# An antibody Fv against a winged helix-turn-helix regulator

The starting design is an antibody Fv that sits across a largely helical surface of its target, a winged helix-turn-helix transcriptional regulator from Candidatus Woesearchaeota archaeon. All structures and binding changes here are computed, with none measured in the lab.

Target sequence: MKQKPYNQDNACMAASSYKDFFVNFANKTKMDIVAVLRKKPLCVNEIVEAIGEEQSKVSHSLKKLTKCKILEVKQEGKKRVYSLNHKTVLPILQIVEKHVHTYCAKDCPLKCDGCNKK

Starting design: VH: QVQLVQSGAEVKETGESLNISCKVSGNSLTSYHISWVRQMPGNGLEWMGRIALGSSVTNYRPSFQGHVTISADKSTSTAYLQWRSLKASDTAMYYCARTTRGYGFFGILIDALEIWGQGTMVTVSS VL: EIVMTQSPLTLPVTPGAPASISCRSSQSVLDGPYHSSLDWYLQKPGQSPQLLIYLASYRASGVPDRFSGSGSGTDFTLKISRVEAEDVGVYYCMQSWYSNDFGQGTRLEIK

Here is the predicted structure of the unmutated complex.
């Protein structure tokens, strides 16, 4: 009896669970990383300075986001440069942004209680 | 109401050190960033750098790195702008300003300077 | 560093007339498909700057609806539908995309 081996090296994608993918977006540090990398590719130090989080937290989050293919990494000289996955993740975020923009855009600062009033 | 209250005006001589402060009163959220903005006499606004109050992580405009130090004391919710040795060209109005980091539109950080201090005039005579 | 260029640098306006201020960035400040990290500030004479507009088009709390912002990517406009005496001051655009860079300012004057 042959079984198709399931590759578990990519834990986020290996679970095939939408939950494991979306949980990354409920974490503040991971969302901050995604937000700044949506703008342009950055190395670890640039991400730390942009989001104002401790380097150990940022590095840990980058490892997890890269395993889930939310981010891509490229070696450029002596440093690693992270970018947002443009093939799948960027289109998903654009659709979610359209949803939020349609229903929560007017005069709403980035404070949860403000957006919920309507 | 959240307010940013800055230390008073300073009259100094070239070569002296200086530490000016910006105290956040009201809400004590540690997710805020405090920016420092310089306005030289008769000129526009110039962003100098910022500090994340929660982590003390700083980000400087390159032209100010090494010339000023931005720091914070979380226990007093106070940010500082410090010079080790003032120059006459440091004569300016200095503002602190605060952002609230968050997500208004999924995946977007708002970094606008939404609340400003009253300013600290620094005069450096040679 | 992103260079922010405002036009005009001085804007004399008749009371009650509309006003329009242009801001151009040296590179795109797009932050997703619908928003740009471009903010507008007013510094009234003798006062601290105050936030007017964020994300190119959203009014800050307490800002009158005669102020509106538009544009995307690199080209932005602040409009005042009817200028009032209290609108006198210097208007600054600022990119908040990665770091912060102010435009040189536009002085609005009542003539």
């Amino acid at each position: 009896m042959k079984q198709k081996p399931y590759n578990q090296d990519n834990a986020c994608m290996a679970a095939s669970s939408y939950k494991d993918f979306f949980v990354n977006f409920a974490n503040k540090t991971k969302m901050d990383i995604v937000a700044v990398l949506r703008k342009k590719p950055l190395c670890v130090n640039e991400i730390v300075e942009a989001i104002g989080e401790e380097q150990s937290k940022v590095s840990h989050s980058l490892k997890k986001l890269t395993k889930c293919k939310i981010l891509e990494v490229k070696q450029e000289g002596k440093k690693r440069v992270y970018s947002l996955n443009h093939k799948t993740v960027l289109p998903i975020l654009q659709i979610v942004e359209k949803h939020v923009h349609t229903y929560c855009a007017k005069d709403c600062p980035l404070k949860c209680d403000g957006c919920n009033k309507k | 109401q959240v307010q940013l209250v800055q230390s008073g005006a300073e009259v100094k001589e070239t070569g002296e050190s200086l530490n000016i402060s910006c105290k956040v009163s009201g809400n004590s959220l540690t997710s805020y960033h405090i920016s420092w903005v310089r306005q030289m006499p008769g000129n526009g606004l110039e962003w100098m750098g910022r500090i994340a109050l929660g982590s003390s992580v700083t980000n400087y405009r390159p032209s100010f790195q090494g010339h000023v130090t931005i720091s914070a004391d979380k226990s007093t919710s106070t940010a500082y702008l410090q010079w080790r040795s003032l120059k006459a060209s440091d004569t300016a109005m200095y503002y602190c300003a605060r952002t609230t980091r968050g997500y208004g539109f999924f995946g977007i950080l708002i970094d606008a300077l939404e609340i400003w201090g009253q300013g600290t005039m620094v005069t450096v005579s040679s | 560093e992103i260079v922010m260029t405002q036009s005009p640098l001085t804007l004399p306006v008749t009371p009650g007339a509309p006003a329009s201020i242009s801001c151009r960035s040296s590179q795109s400040v797009l932050d997703g498909p619908y928003h740009s990290s471009l903010d507008w500030y007013l510094q009234k004479p003798g006062q601290s700057p105050q936030l007017l507009i964020y994300l190119a088009s959203y009014r800050a709390s307490g800002v009158p609806d005669r102020f509106s912002g538009s544009g995307s990517g690199t080209d932005f406009t602040l409009k005042i539908s009817r200028v009032e005496a209290e609108d006198v001051g210097v208007y600054y655009c600022m990119q908040s995309w990665y770091s912060n860079d102010f435009g040189q300012g536009t002085r609005l004057e009542i003539k």

Numbering runs sequentially along each chain. Heavy-chain CDR-H2 lies along target Val48 to Glu53, while CDR-H3 reaches target Met31, Asp32, Val100 and their neighbours. Light-chain CDR-L1 meets target Lys39, Glu97 and Lys98, and CDR-L3 rests against target Lys39, Lys40 and Leu42.

## CDR-L1 and the heavy-chain loops

Does changing heavy-chain Arg98 to His and light-chain Tyr34 to Thr weaken or strengthen the association? It is predicted to weaken it, so the starting design remains the current lead. The arginine has no stable target contact, whereas the tyrosine lies against target Glu97 and Lys98. Losing that ring may be the cost, but the mutant cannot be placed reliably on the target.

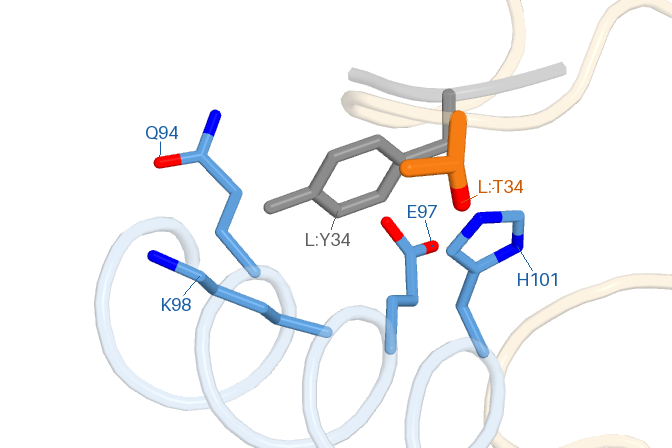
Light-chain Tyr34 to Thr, with the old side chain gray, the new one orange, and target Gln94, Glu97, Lys98 and His101 blue. Here and below, any dashes link polar atoms that lie close in one sampled model; the text counts only contacts that most of the models share.

Does changing heavy-chain Ser55 to Thr and Tyr103 to His compromise binding? No, predicted binding strengthens, and both mutations enter the current lead. Threonine keeps serine's hydrogen bond to the target Gly52 backbone and adds contact with target Glu54. Histidine only grazes target Lys28 and Asp32, giving up tyrosine's hydrogen bond to the latter, while light-chain Tyr54 gains contact with target Pro109. The added packing may outweigh the lost bond.

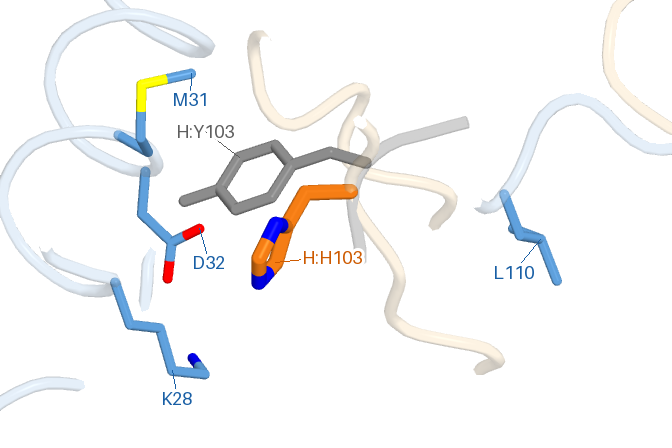
Heavy-chain Tyr103 to His, near target Lys28, Met31 and Asp32.

Is changing heavy-chain Arg50 to Val, heavy-chain His103 to Ile and light-chain Ser96 to Glu harmful or helpful? Very harmful, by prediction. In the current lead, the arginine hydrogen-bonds to the target Ala50 backbone, while the histidine and serine make only glancing contact. Valine's side chain cannot supply that bond, but with no trustworthy pose for the mutant, the cause stays open.

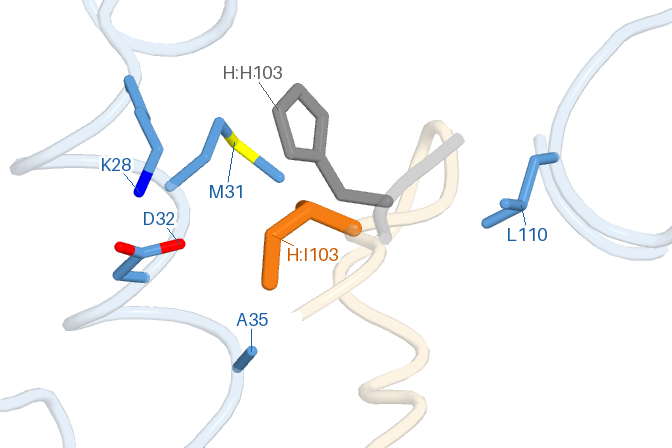
Heavy-chain His103 to Ile, near target Lys28, Met31 and Asp32.

Does the mutant with light-chain Gly32 to Asp and Tyr34 to Glu hold the target more tightly? Seemingly not; its modelled grip loosens greatly. Aspartate forms a salt bridge with target Arg38 but sits near the like-charged target Glu97. Glutamate loses tyrosine's packing against target Glu97, Lys98 and His101, and light-chain contacts with target Pro109 disappear. Repulsion and lost packing plausibly outweigh the gains, which include a salt bridge from light-chain Asp31 to target Lys39.

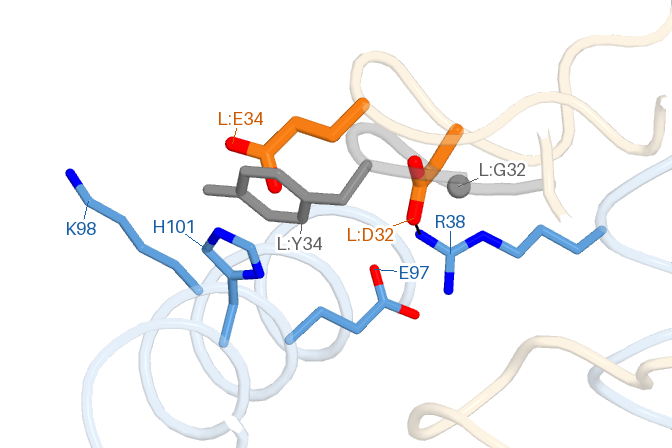
Light-chain Gly32 to Asp and Tyr34 to Glu, near target Arg38, Glu97, Lys98 and His101.

With heavy-chain Gly104 to Asn and light-chain Tyr34 to Lys, does binding match, exceed or fall short of the current lead's? It falls short in the prediction. Neither glycine nor asparagine steadily engages the target, and lysine merely brushes target His101 where tyrosine packs broadly. Other contacts come and go, but a flexible, charged side chain appears a poor substitute for the ring.

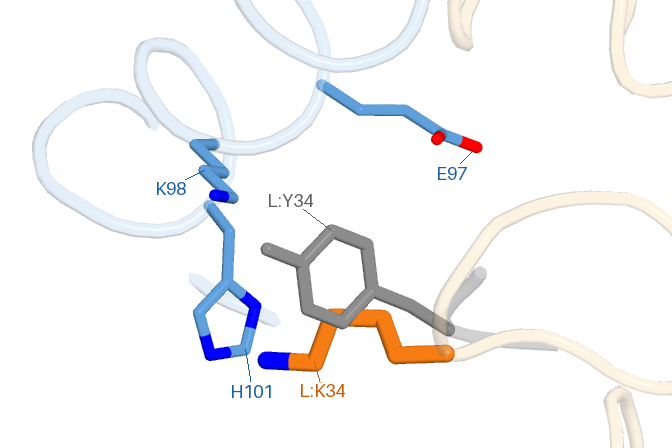
Light-chain Tyr34 to Lys, near target Glu97, Lys98 and His101.

Does changing light-chain Pro33 to His and Tyr34 to Gln weaken or strengthen the association? It sharply weakens the computed association. Both original residues rest against target Glu97, so replacing them together may unseat the loop. The mutant's placement is too uncertain to show new contacts.

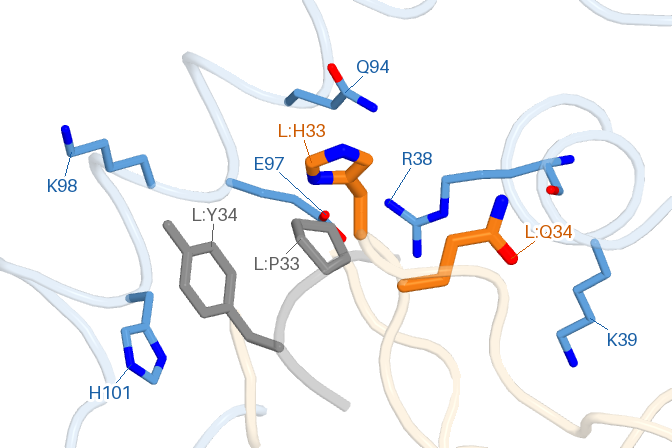
Light-chain Pro33 to His and Tyr34 to Gln, laid onto the earlier design's pose near target Gln94, Glu97, Lys98 and His101.

Is binding compromised by heavy-chain Phe105 to Tyr with light-chain Pro33 to Ile? No, it is predicted to strengthen, and this mutant becomes the current lead. The heavy-chain ring stays on target Val100 and trades target Val96 for His101. Isoleucine packs against target Gln94 and Glu97, and both its backbone and that of light-chain Tyr34 now hydrogen-bond to that glutamate. Replacing proline frees a backbone NH, which may help, though neither mutation is tested alone.

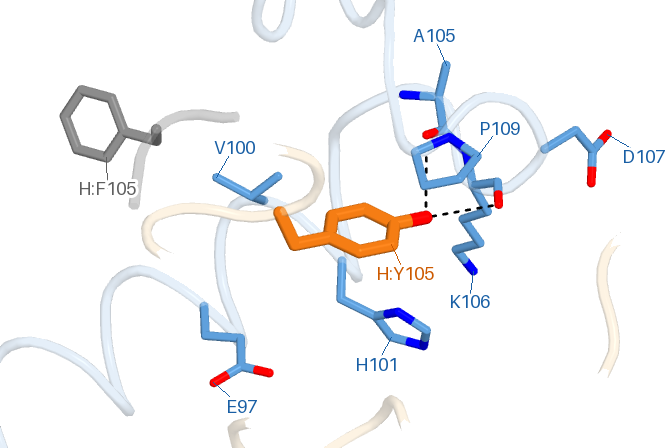
Heavy-chain Phe105 to Tyr, with the old binder laid onto the new pose near target Val100, His101 and Pro109.

Is heavy-chain Thr58 to Lys with light-chain Tyr34 to Ser harmful or helpful? Severely harmful to the modelled complex. Lysine, like threonine, only skims target Glu49. Serine hydrogen-bonds to target Glu97 but loses the ring's packing, and light-chain Ile33 loses its backbone bond. New CDR-H3 contacts do not rescue the mutant, again suggesting that the ring matters.

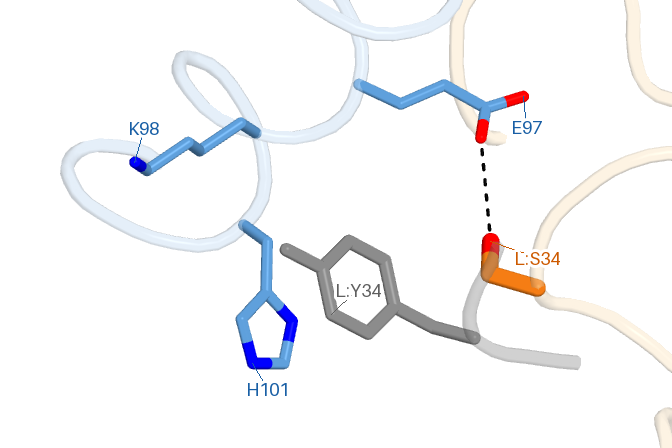
Light-chain Tyr34 to Ser, near target Glu97, Lys98 and His101.

## Around target Arg38, Lys39 and Pro109

Does the mutant with heavy-chain Thr100 to Glu and light-chain Tyr54 to His hold on more tightly? Seemingly not; its predicted grip stays similar, and neither mutation is kept. The heavy-chain position makes no lasting contact either way, and histidine gives up only a faint touch on target Leu110. A salt bridge from light-chain Asp31 to target Arg38 also goes, at no evident cost.

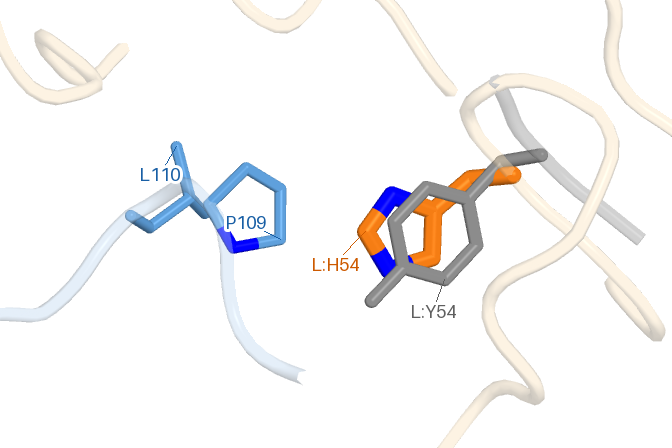
Light-chain Tyr54 to His, near target Pro109 and Leu110.

With heavy-chain Gly104 to Asn, plus light-chain Val29 to Leu and Ser37 to Asp, does binding match, exceed or fall short of the current lead's? Predicted binding exceeds it, and all three mutations carry forward. Aspartate forms a salt bridge with target Lys39 where serine has no stable contact. Asparagine grazes target Pro109 instead of Leu110, and leucine, like valine, stays off the target. The new charge pair is the likeliest explanation, although it is not isolated.

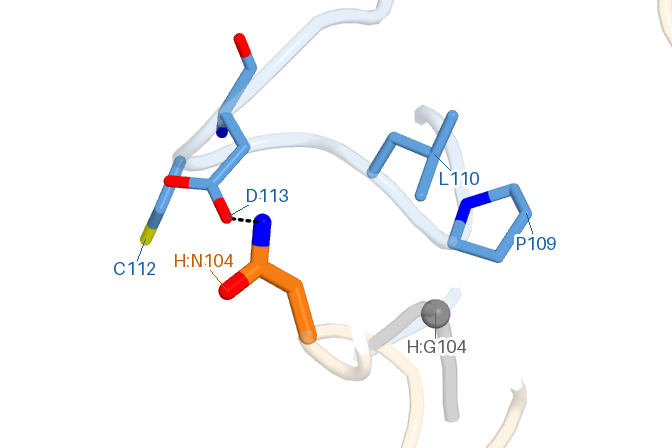
Heavy-chain Gly104 to Asn, near target Pro109 and Leu110.

Does changing light-chain Asp31 to Ser and Ser96 to Thr weaken or strengthen the association? It does neither in the model, so the current lead stands. The new serine loses aspartate's salt bridge to target Arg38 and most of its contact with target Lys39. Threonine, like its predecessor, hardly reaches that lysine. This salt bridge appears dispensable.

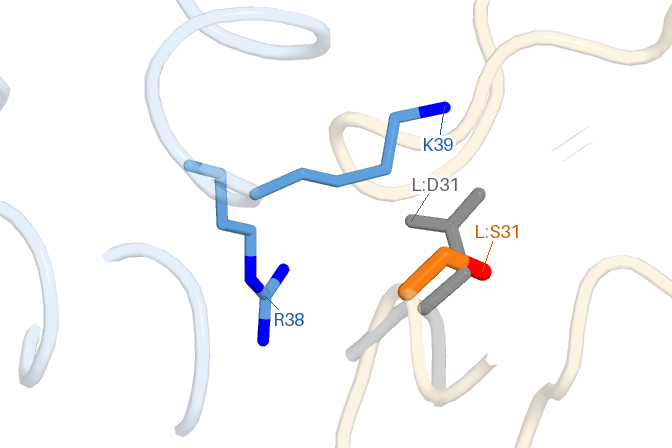
Light-chain Asp31 to Ser, near target Arg38 and Lys39.

Does heavy-chain Phe106 to His with light-chain Asp31 to Ser compromise binding? No, predicted binding is intact, though the pair is not adopted. Phenylalanine contacts target Glu97 and bonds through its backbone to target Arg38; histidine instead leans on target Val100, which may compensate. Serine again gives up the salt bridge.

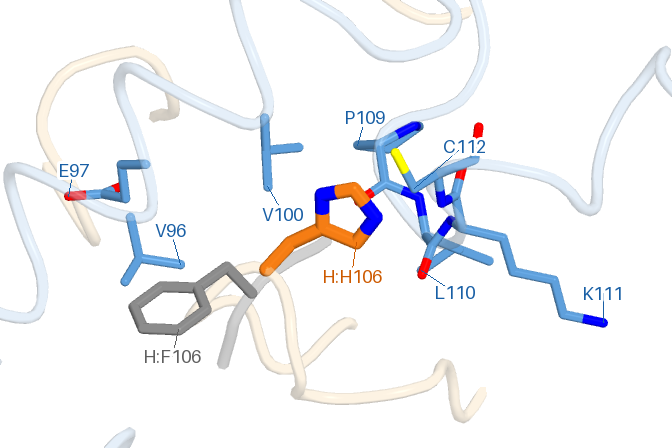
Heavy-chain Phe106 to His, near target Val96, Glu97 and Val100.

## The heavy-chain loops, CDR-L2 and CDR-L3

Is changing heavy-chain His33 to Phe and Thr58 to Lys harmful or helpful? Neither; the computed effect is roughly neutral, and the current lead stays. Phenylalanine settles against target Ile51 and Gly52, which histidine only brushes, while lysine remains as marginal to target Glu49 as threonine. The contacts do not explain why the extra packing brings no gain.

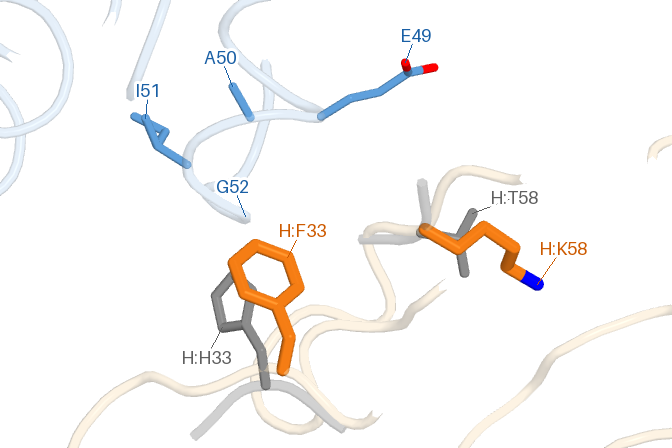
Heavy-chain His33 to Phe and Thr58 to Lys, near target Glu49, Ile51 and Gly52.

Does the mutant with heavy-chain Phe106 to His and light-chain Tyr98 to Ser hold on more tightly? Apparently not; its modelled grip is similar, and it is set aside. Histidine again shifts to target Val100. Serine replaces tyrosine's packing against target Lys40 and Leu42 with a hydrogen bond to that lysine, possibly an even trade.

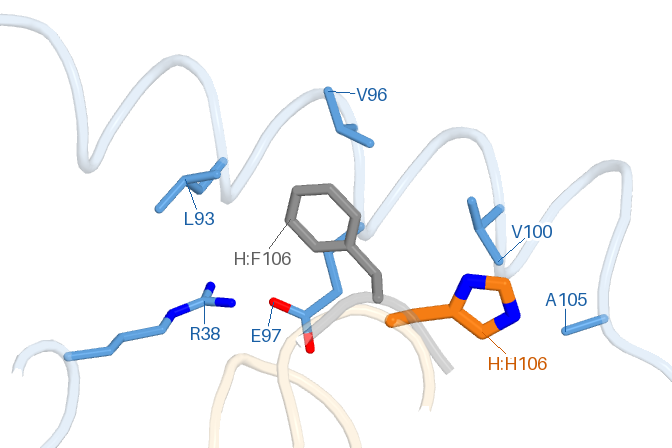
Heavy-chain Phe106 to His, near target Arg38, Glu97 and Val100.

With heavy-chain Ile108 to Val and light-chain Tyr58 to Trp, does the mutant retain, exceed or fall short of the current lead's binding? It is predicted to retain it, and neither mutation carries forward. Valine swaps a faint contact with target Arg38 for one with Ala35. Tryptophan leaves target Pro109 and only skims nearby residues, suggesting that tyrosine's packing there is not essential.

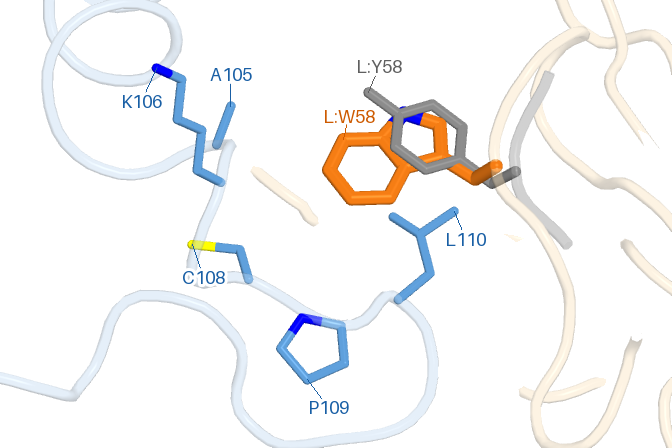
Light-chain Tyr58 to Trp, near target Ala105, Lys106, Cys108 and Pro109.

Does changing heavy-chain Ser31 to Asp, Ala52 to His and Phe106 to His weaken or strengthen the association? Neither, by prediction, leaving the current lead in place. Aspartate gains a salt bridge with target Lys28, heavy-chain His52 keeps alanine's contact with target Gly52, and heavy-chain His106 again finds target Val100. The cost of stripping water from the charges may offset the new bridge.

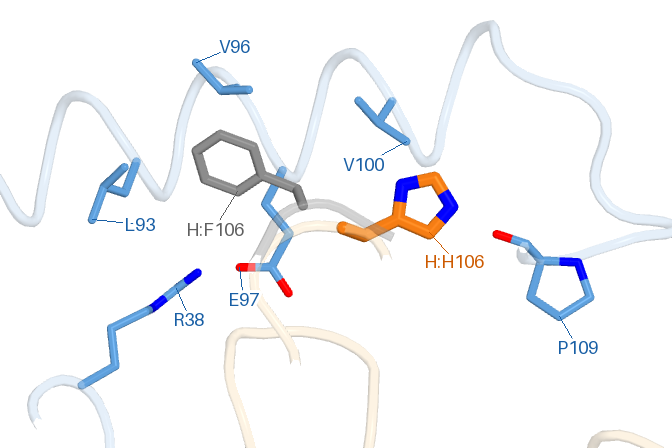
Heavy-chain Phe106 to His, near target Arg38, Glu97, Val100 and Pro109.

Does changing heavy-chain Arg101 to Asn and Gly107 to Tyr compromise binding? No, computed binding is about the same, and the pair is not kept. Asparagine loses arginine's hydrogen bond to the target Ala50 backbone. Where glycine makes only slight contact, tyrosine nestles among target Phe25, Met31, Val34, Ala35 and Leu93 and adds hydrogen bonding. The gain and loss may cancel.

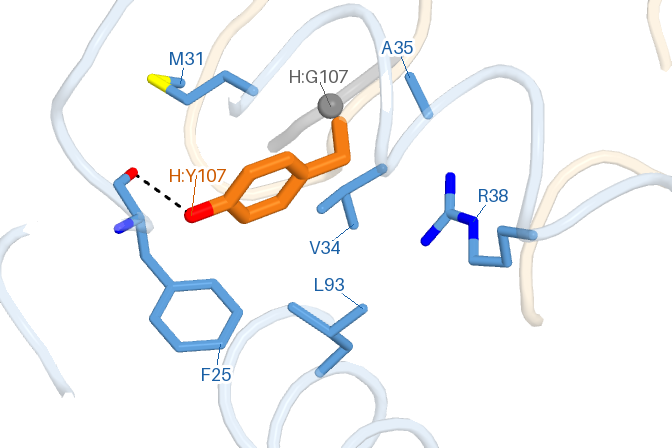
Heavy-chain Gly107 to Tyr, near target Phe25, Met31, Val34, Ala35 and Leu93.

## The whole interface

The best design carries heavy-chain Ser55 to Thr, Tyr103 to His, Gly104 to Asn and Phe105 to Tyr, with light-chain Val29 to Leu, Pro33 to Ile and Ser37 to Asp. Its predicted binding is far better than the starting design's, and its interface is confidently modelled.

Final design: VH: QVQLVQSGAEVKETGESLNISCKVSGNSLTSYHISWVRQMPGNGLEWMGRIALGTSVTNYRPSFQGHVTISADKSTSTAYLQWRSLKASDTAMYYCARTTRGHNYFGILIDALEIWGQGTMVTVSS VL: EIVMTQSPLTLPVTPGAPASISCRSSQSLLDGIYHSDLDWYLQKPGQSPQLLIYLASYRASGVPDRFSGSGSGTDFTLKISRVEAEDVGVYYCMQSWYSNDFGQGTRLEIK

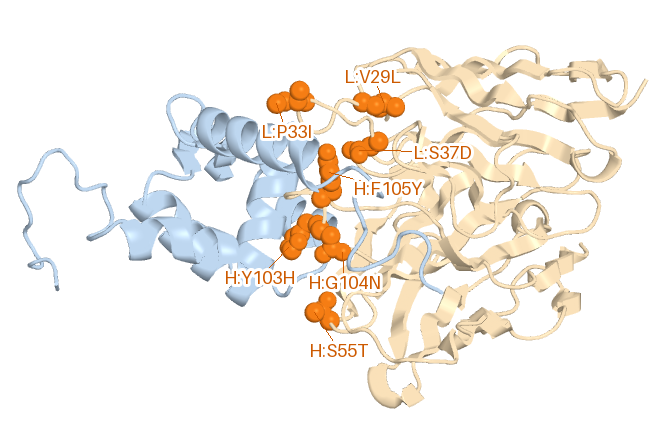
The final complex, with the target pale blue, the binder pale orange and side chains that differ from the start as orange spheres.

On the light chain, the predictions favor a tyrosine ring at position 34, lying against target Glu97, Lys98 and His101. They also favor isoleucine at light-chain 33, with its backbone bonded to target Glu97, and an acidic side chain at light-chain 37 facing target Lys39, although both arrive with other mutations. Light-chain Trp97, never varied, covers target Lys39 and Lys40.

On the heavy chain, the favored design uses Arg50, Thr55 and Arg101 to hydrogen-bond to the target backbone at Ala50 and Gly52. Heavy-chain His103 offers a polar ring to target Asp32, Tyr105 an aromatic face to target Val100, and Leu109 and Ile110 nonpolar packing to target Ala35 and Leu110. Heavy-chain 106 and light-chain 31 appear tolerant of the replacements tried.

The predictions argue most consistently against small, polar or charged replacements for light-chain Tyr34: every such mutant fares worse, though each carries a second mutation. More tentatively, they disfavor placing negative charge beside target Glu97 or removing heavy-chain Arg50.